Client: The target is human properdin, a positive regulator of the alternative complement pathway. Its sequence here is: MITEGAQAPRLLLPPLLLLLTLPATGSDPVLCFTQYEESSGKCKGLLGGGVSVEDCCLNTAFAYQKRSGGLCQPCRSPRWSLWSTWAPCSVTCSEGSQLRYRRCVGWNGQCSGKVAPGTLEWQLQACEDQQACP

The starting design is an 82-residue minibinder: SSDDEDELIKFIMKILLKLIDAIKKKGGDKSEVEEILEKVMEIVEKRFESDDPKELIISAFKFFFEILKKYGIDPSFFDFFQ

Predicted structure:
Amino acid sequence: MITEGAQAPRLLLPPLLLLLTLPATGSDPVLCFTQYEESSGKCKGLLGGGVSVEDCCLNTAFAYQKRSGGLCQPCRSPRWSLWSTWAPCSVTCSEGSQLRYRRCVGWNGQCSGKVAPGTLEWQLQACEDQQACP
Amino acid sequence: SSDDEDELIKFIMKILLKLIDAIKKKGGDKSEVEEILEKVMEIVEKRFESDDPKELIISAFKFFFEILKKYGIDPSFFDFFQ
């Protein structure tokens, strides 16, 4: 009557794993916004939370955040953001280095170079501070 | 607020730039510098997959200490924040 141990756990696990691995009708809930400000990378015009990215991004002009204060992602096709400002030169005199970055920003696609959203690109270059070395 | 993440990334990159200068003084070449940059960028990218900013700080500093040890740079390196 109880020969079940090996089969019962096995039978339950596969269906449960399938449910866990199946794409949901949407991703985890996000905060959805009516506008992405390209110059600042900020989300504007909060509509509400509790919606999937897919539902939010039915309008490609919209934007979302996974959490309040987090990274704002536009629903439009991905493209490279503007470059950040250069970080100050690493030294106050002589030759140093400075760095800037940009991000592949958008949803459901790729930036140039087949780069996925969220990927950083950076530039490192030599710099000299305006001050002379003692 | 909403600008806190950009400031955190800029802070990490400031440390990275100082570290690159220190590595060059210890004889590190361009290839080694590029590898370190790639690793730091991977750490920053993972932050945007995680909702916990403490994980970025912890991961970045663990990596910075590994590099200090590798190149024999004294941990007083971080005194530049003072």
């Amino acid at each position: 009557m109880i020969t079940e141990g090996a089969q019962a756990p096995r039978l339950l696990l596969p269906p449960l794993l399938l449910l866990l691995t199946l794409p949901a009708t949407g991703s985890d809930p996000v905060l959805c916004f009516t506008q992405y400000e390209e110059s600042s990378g900020k989300c504007k015009g909060l509509l509400g939370g509790g919606v999937s990215v897919e539902d939010c991004c039915l309008n490609t002009a919209f934007a979302y955040q996974k959490r309040s204060g987090g990274l704002c992602q536009p629903c439009r096709s991905p493209r490279w953001s503007l470059w950040s400002t250069w970080a100050p030169c690493s030294v106050t005199c002589s030759e140093g280095s400075q760095l800037r970055y940009r991000r592949c920003v958008g949803w459901n696609g790729q930036c140039s170079g087949k780069v996925a959203p969220g990927t950083l690109e950076w530039q490192l270059q030599a710099c000299e501070d305006q001050q002379a070395c003692p | 607020s909403s600008d806190d993440e950009d400031e955190l990334i800029k802070f990490i990159m400031k440390i990275l730039l100082k570290l690159i200068d220190a590595i060059k003084k210890k004889g590190g070449d361009k290839s080694e510098v590029e590898e370190i940059l790639e690793k730091v960028m991977e750490i920053v990218e993972k932050r945007f997959e995680s909702d916990d900013p403490k994980e970025l700080i912890i991961s970045a500093f663990k990596f910075f200490f590994e590099i200090l040890k590798k190149y024999g740079i004294d941990p007083s390196f971080f005194d530049f924040f003072q």

Where does it sit?

Consultant: On a group of strands and neighboring loops. The binder's first two helices cover target L99, Y101, L120, W122 and L124, with polar contacts to target S90, S97 and R67. Every structure and outcome we discuss is a computational prediction, not a measurement.

Client: What happens with the binder edits D21→R/L37→D/F48→I?

Consultant: Predicted binding is far weaker than for the starting design. Originally, binder D21 hydrogen-bonds to target S90, L37 packs against target L99, W122 and L124, and F48 meets target L71 and R103. The variant has no reliable placement. Burying a charge at 37 is plausibly costly, but the edits cannot be separated.

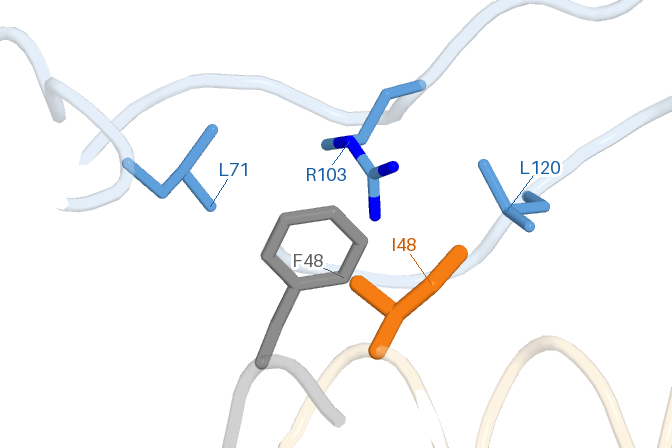
F48→I near target L71, R103 and L120, with the variant overlaid on the earlier pose, the old side chain gray, the new orange and target residues blue. These views use one predicted model apiece and draw its polar contacts as dashes; a bond that most other predictions lack is treated as absent in the text.

Client: And E5→L/D51→W?

Consultant: Predicted binding is about the same. Binder position 5, in the first helix, loses a faint contact with target L71. Loop residue 51 gives up its salt bridge to target R67 and only grazes G69. Elsewhere, binder L37 loses target W122, while binder E49 gains a salt bridge to target K66 that may compensate.

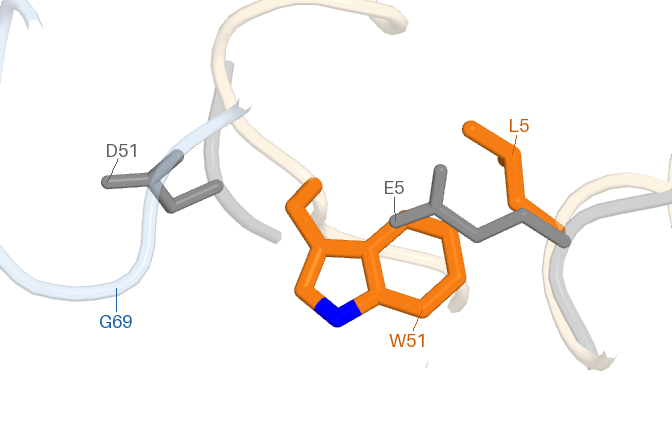
D51→W and E5→L with target G69, the old binder overlaid on the new pose.

Client: How about S2→T/L37→E/F48→L?

Consultant: The calculation strongly disfavors it. Binder S2 only brushes target K42 beforehand, whereas L37 and F48 supply packing from the second helix. No dependable pose emerges to show new contacts. An acid facing target L99, W122 and L124 is again a suspect, though not an isolated one.

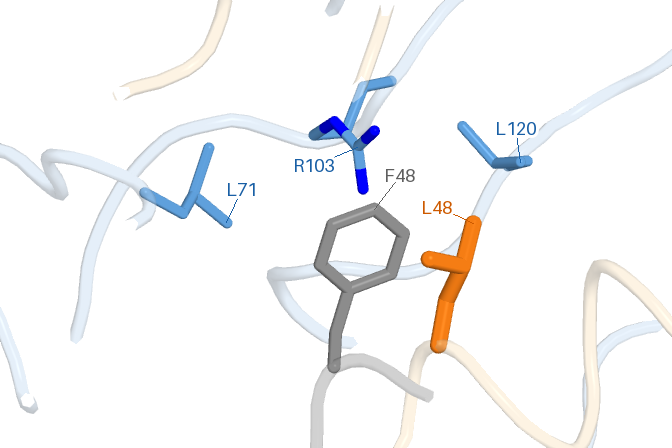
F48→L with target L71, R103 and L120.

Client: What does V40→I do alone?

Consultant: It is computed to be neutral. Neither side chain at this second-helix position keeps contact with the target, so the extra carbon apparently adds nothing to the interface.

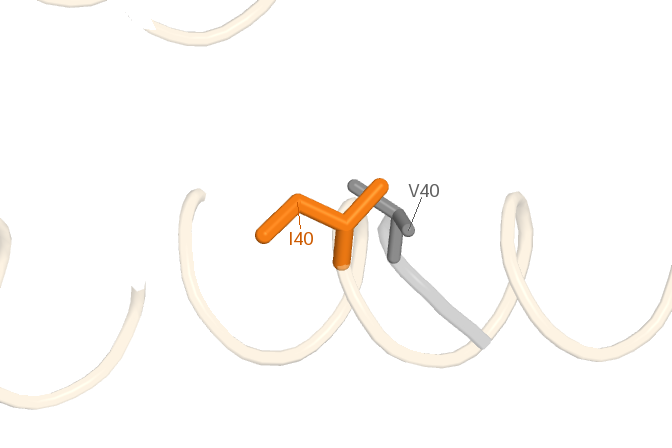
V40→I, with no target residue close enough to show.

Client: And E5→Y?

Consultant: Expect no real change in binding. The glutamate's light touch on target L71 disappears, and the tyrosine finds no lasting partner. Binder D51 gains a hydrogen bond to the target's L71 backbone, without evident benefit.

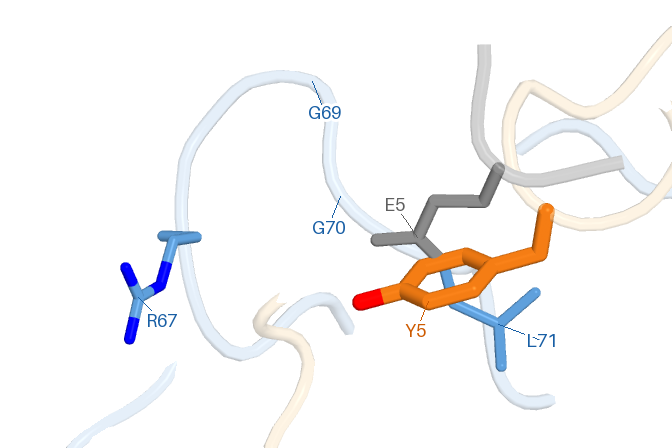
E5→Y with target R67, G69, G70 and L71.

Client: What about M13→S/F48→W?

Consultant: The calculation is indifferent to this pair. Binder M13, in the first helix, lies against target L99 and Y101; serine contacts target W122 instead. Tryptophan at 48 keeps phenylalanine's partners, target L71 and R103. Both positions may be accommodating, or the effects may cancel.

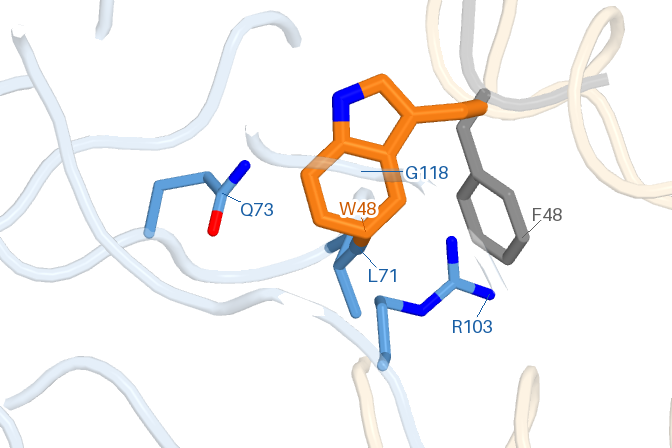
F48→W with target L71, Q73, R103 and G118.

Client: How does E5→R/L37→P fare?

Consultant: It is expected to hurt binding badly. Binder E5 starts with only a marginal contact, while L37 sits against target L99, W122 and L124. The variant cannot be placed with confidence. Proline probably disrupts the second helix at this hydrophobic patch, although the arginine could contribute.

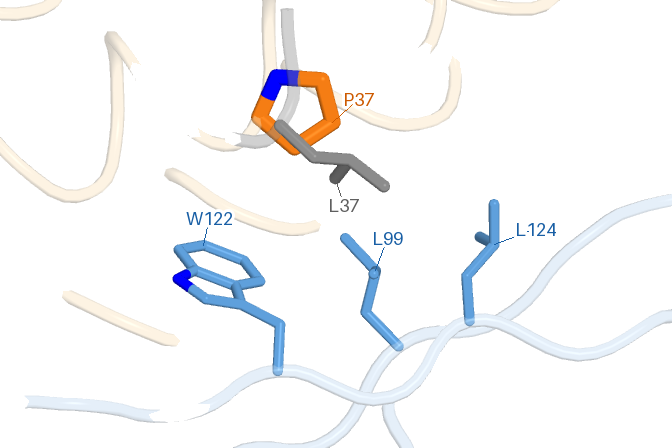
L37→P with target L99, W122 and L124.

Client: And V44→K/E45→R?

Consultant: That is computed to be very unfavorable. Both original second-helix residues rest on target L120, and binder E45 also contacts target T119 and hydrogen-bonds to the L120 backbone. With no trustworthy new pose, I can only infer that two long, positive side chains suit this leucine and the nearby target R103 poorly.

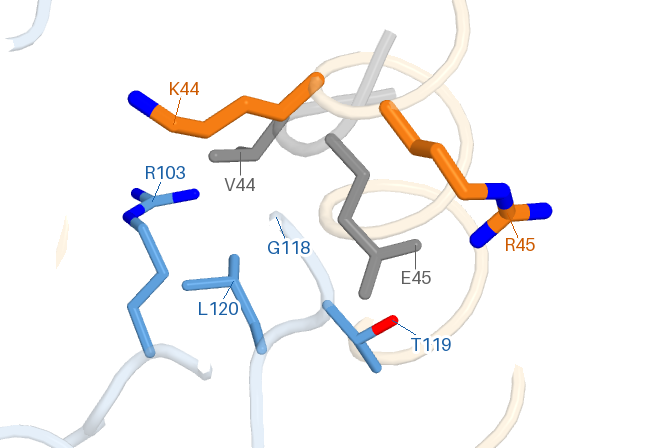
E45→R and V44→K with target R103, G118, T119 and L120, the variant overlaid on the earlier pose.

Client: What comes of L17→I/E45→Q/D51→N?

Consultant: Predicted binding holds level. In the first helix, binder I17 keeps target L99 but trades S97 and Q98 for S90. Binder Q45 moves its hydrogen bonding from target L120 to T119. Uncharged N51 loses the salt bridge and merely skims target K66 and R67. The new contacts may offset the lost ones.

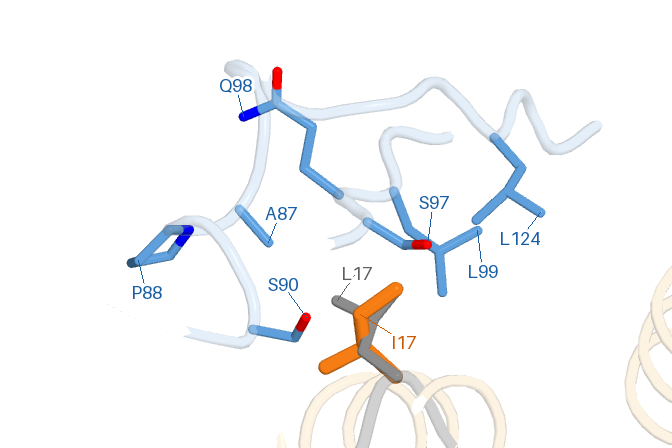
L17→I with target A87, P88, S90, S97, Q98, L99 and L124.

Client: And V33→I?

Consultant: Predicted binding is stronger, so this replaces the starting design as the best design so far. The contacts do not explain why: valine, in the second helix, just reaches target L124, and isoleucine has no persistent target contact.

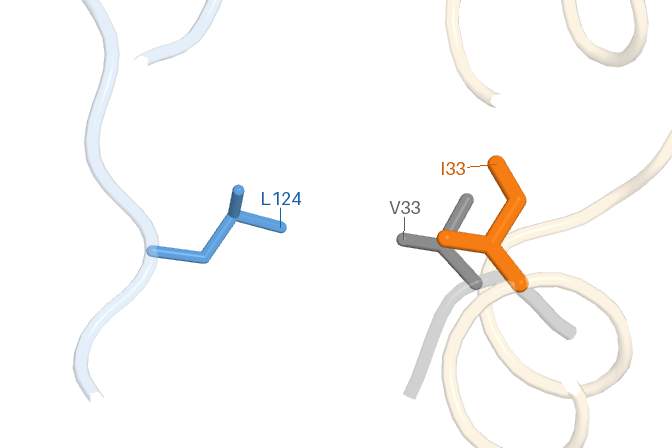
V33→I with target L124.

Client: With I33 carried forward, what about D4→S/I9→M?

Consultant: They are expected neither to help nor to hurt, and are not kept. In the first helix, position 4 loses slight contacts with target S39 and S40, while methionine at 9 keeps target Y101 and adds W122. Binder M13 gains target A87 and binder I20 gains target L124, but binder F48 loses target R103. Added contacts need not improve a prediction.

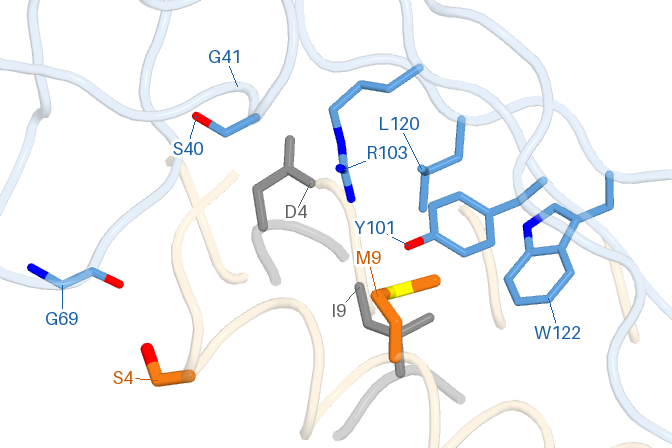
I9→M and D4→S with target S40, G41, G69, Y101, R103, L120 and W122.

Client: How about L37→V/F48→L/F64→M?

Consultant: The calculation favors this variant, making it the best design so far. Binder V37 keeps target W122 but loses L99. L48 only grazes target L71, R103 and L120, and position 64, in the third helix, has no stable target contact either way. Elsewhere, binder D6 gains a hydrogen bond to target Y101, and binder I20 and E34 gain packing against target L124 and W122, respectively. Smaller hydrophobic side chains may let the helices settle differently, but no single edit can take the credit.

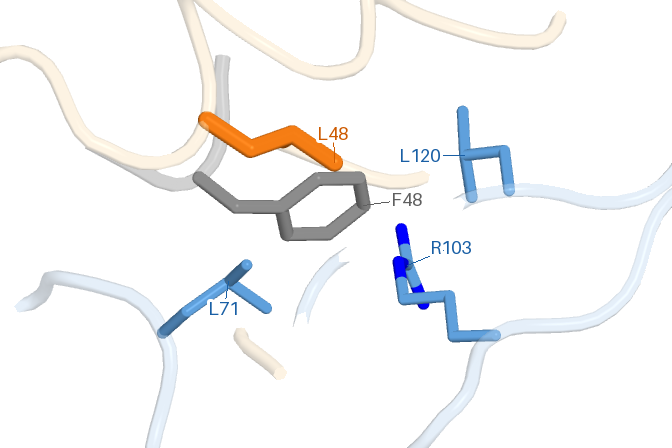
F48→L with target L71, R103 and L120.

Client: Building on that, what does I9→M/E38→Q do?

Consultant: It is expected to help binding, and both edits carry forward. Position 9 still lies against target Y101. Glutamine at 38, in the second helix, retains glutamate's hydrogen bond to target W122 without its packing. The pose shifts, bringing binder M41 onto target L99 and breaking binder D6's bond to Y101. Since I9→M appears earlier in a neutral pair, the gain could reflect Q38, the changed background or the combination.

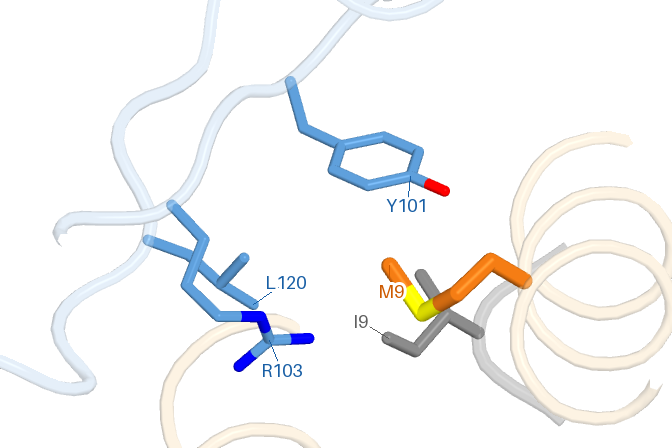
I9→M with target Y101, R103 and L120.

Client: And K14→R/E45→G?

Consultant: The pair is computed to be favorable and becomes part of the best design so far. Position 14, in the first helix, holds no lasting target contact before or after. Glycine gives up E45's packing on target T119 and L120 and its backbone hydrogen bond, only brushing G118 and L120. The binder shifts, and its E5 now packs against target L71. Removing a side chain may permit a better fit, but the contacts leave the cause uncertain.

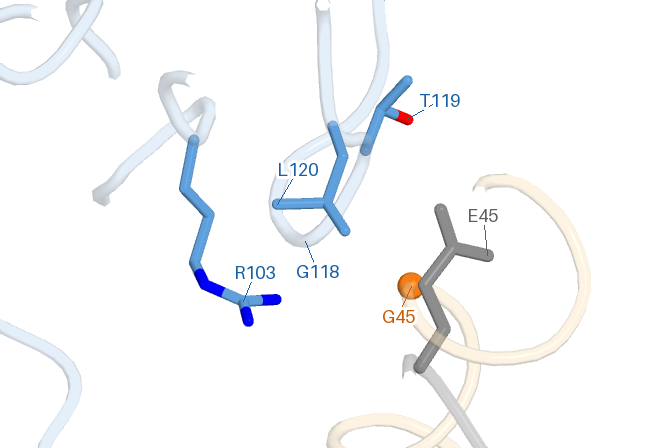
E45→G with target R103, G118, T119 and L120.

Client: What about D51→G?

Consultant: Predicted binding hardly moves. In the best design so far, this loop aspartate no longer engages the target consistently, and neither does glycine, so there seems little to lose.

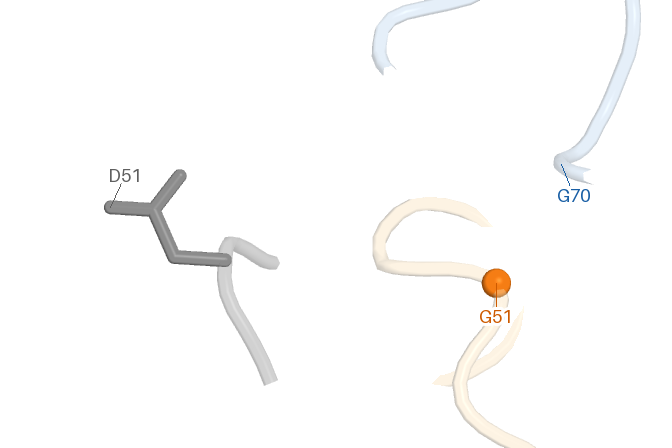
D51→G with target G70, the old binder overlaid on the new pose.

Client: And its neighbor, S50→K?

Consultant: The calculation shows no preference, so serine stays. The hydrogen bond from binder S50's backbone to target R67 disappears, and lysine finds no regular partner. Binder D51 may compensate, forming a salt bridge with target R67 and a hydrogen bond to the target's L71 backbone.

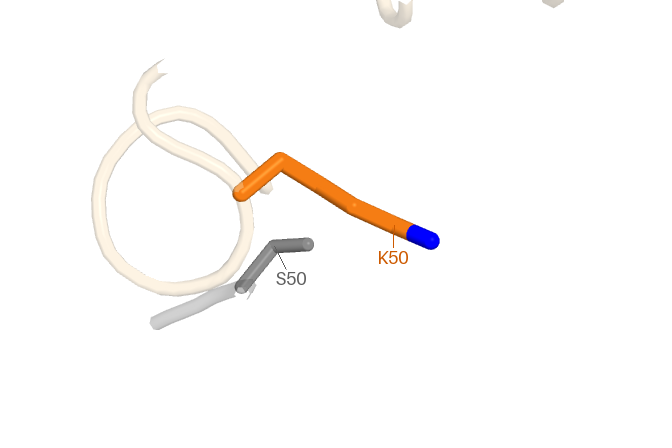
S50→K, with no target residue near enough to show.

Client: How does V44→I/D51→G/F61→I compare?

Consultant: Its predicted binding roughly matches the best design so far, which stands. Binder I44 rests on target L120 as valine does, consistent with a hydrophobic spot that accepts either. G51 lightly touches target R67, and position 61, in the third helix, remains without a steady target partner.

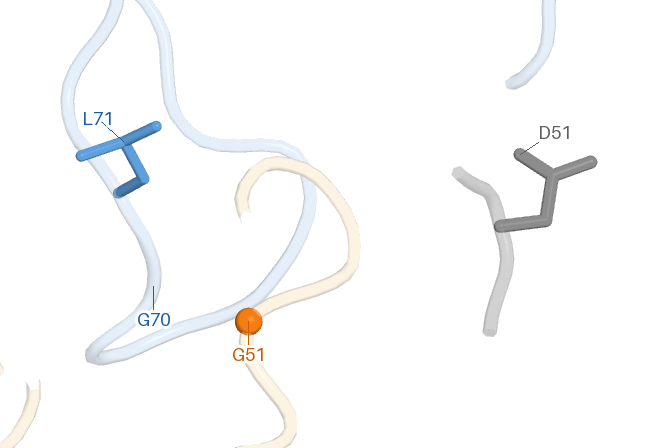
D51→G with target G70 and L71, the old binder overlaid on the new pose.

Client: And V37→I/F65→L?

Consultant: These are computed to make little difference and are not kept. Binder I37 reaches target L99 and L124 as well as W122, and binder L16 gains L99, but binder I20 loses L124. Position 65, in the third helix, stays off the interface. The packing seems redistributed rather than improved.

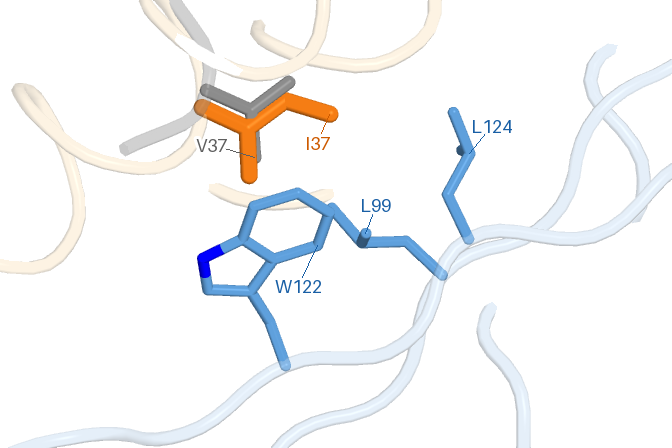
V37→I with target L99, W122 and L124.

Client: Which design is best overall?

Consultant: The one carrying I9→M/K14→R/V33→I/L37→V/E38→Q/E45→G/F48→L/F64→M. Its predicted binding is far stronger than the starting design's, and its interface is modelled with confidence. Its sequence is: SSDDEDELMKFIMRILLKLIDAIKKKGGDKSEIEEIVQKVMEIVGKRLESDDPKELIISAFKFMFEILKKYGIDPSFFDFFQ

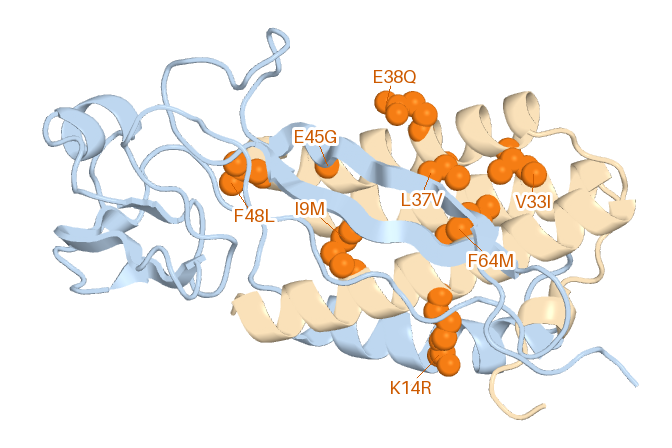
The whole final complex, with the target pale blue, the binder pale orange and side chains that differ from the start as orange spheres.

Client: What does this target want from a binder?

Consultant: The predictions favor two helices presenting a hydrophobic face to the target's strands. On the first, binder M9, M13, L17 and I20 cover target Y101, L99 and L124. On the second, binder V37, M41 and V44 cover target W122, L99 and L120, while L48 meets target L71 and Q73. Valine or isoleucine appears suitable at both 37 and 44.

Polar side chains border that face: binder D21, K24 and Q38 hydrogen-bond to target S90, S97 and W122, respectively. The calculation also favors isoleucine at 33, for unclear reasons, and glycine at 45 together with arginine at 14. The salt bridge from binder position 51 appears dispensable.

The predictions argue against an acid or proline at 37, and against positive charges at 44 and 45 together, although each warning comes from combined edits. They favor keeping the central face nonpolar and helical, and do not reliably reward larger side chains or additional contacts.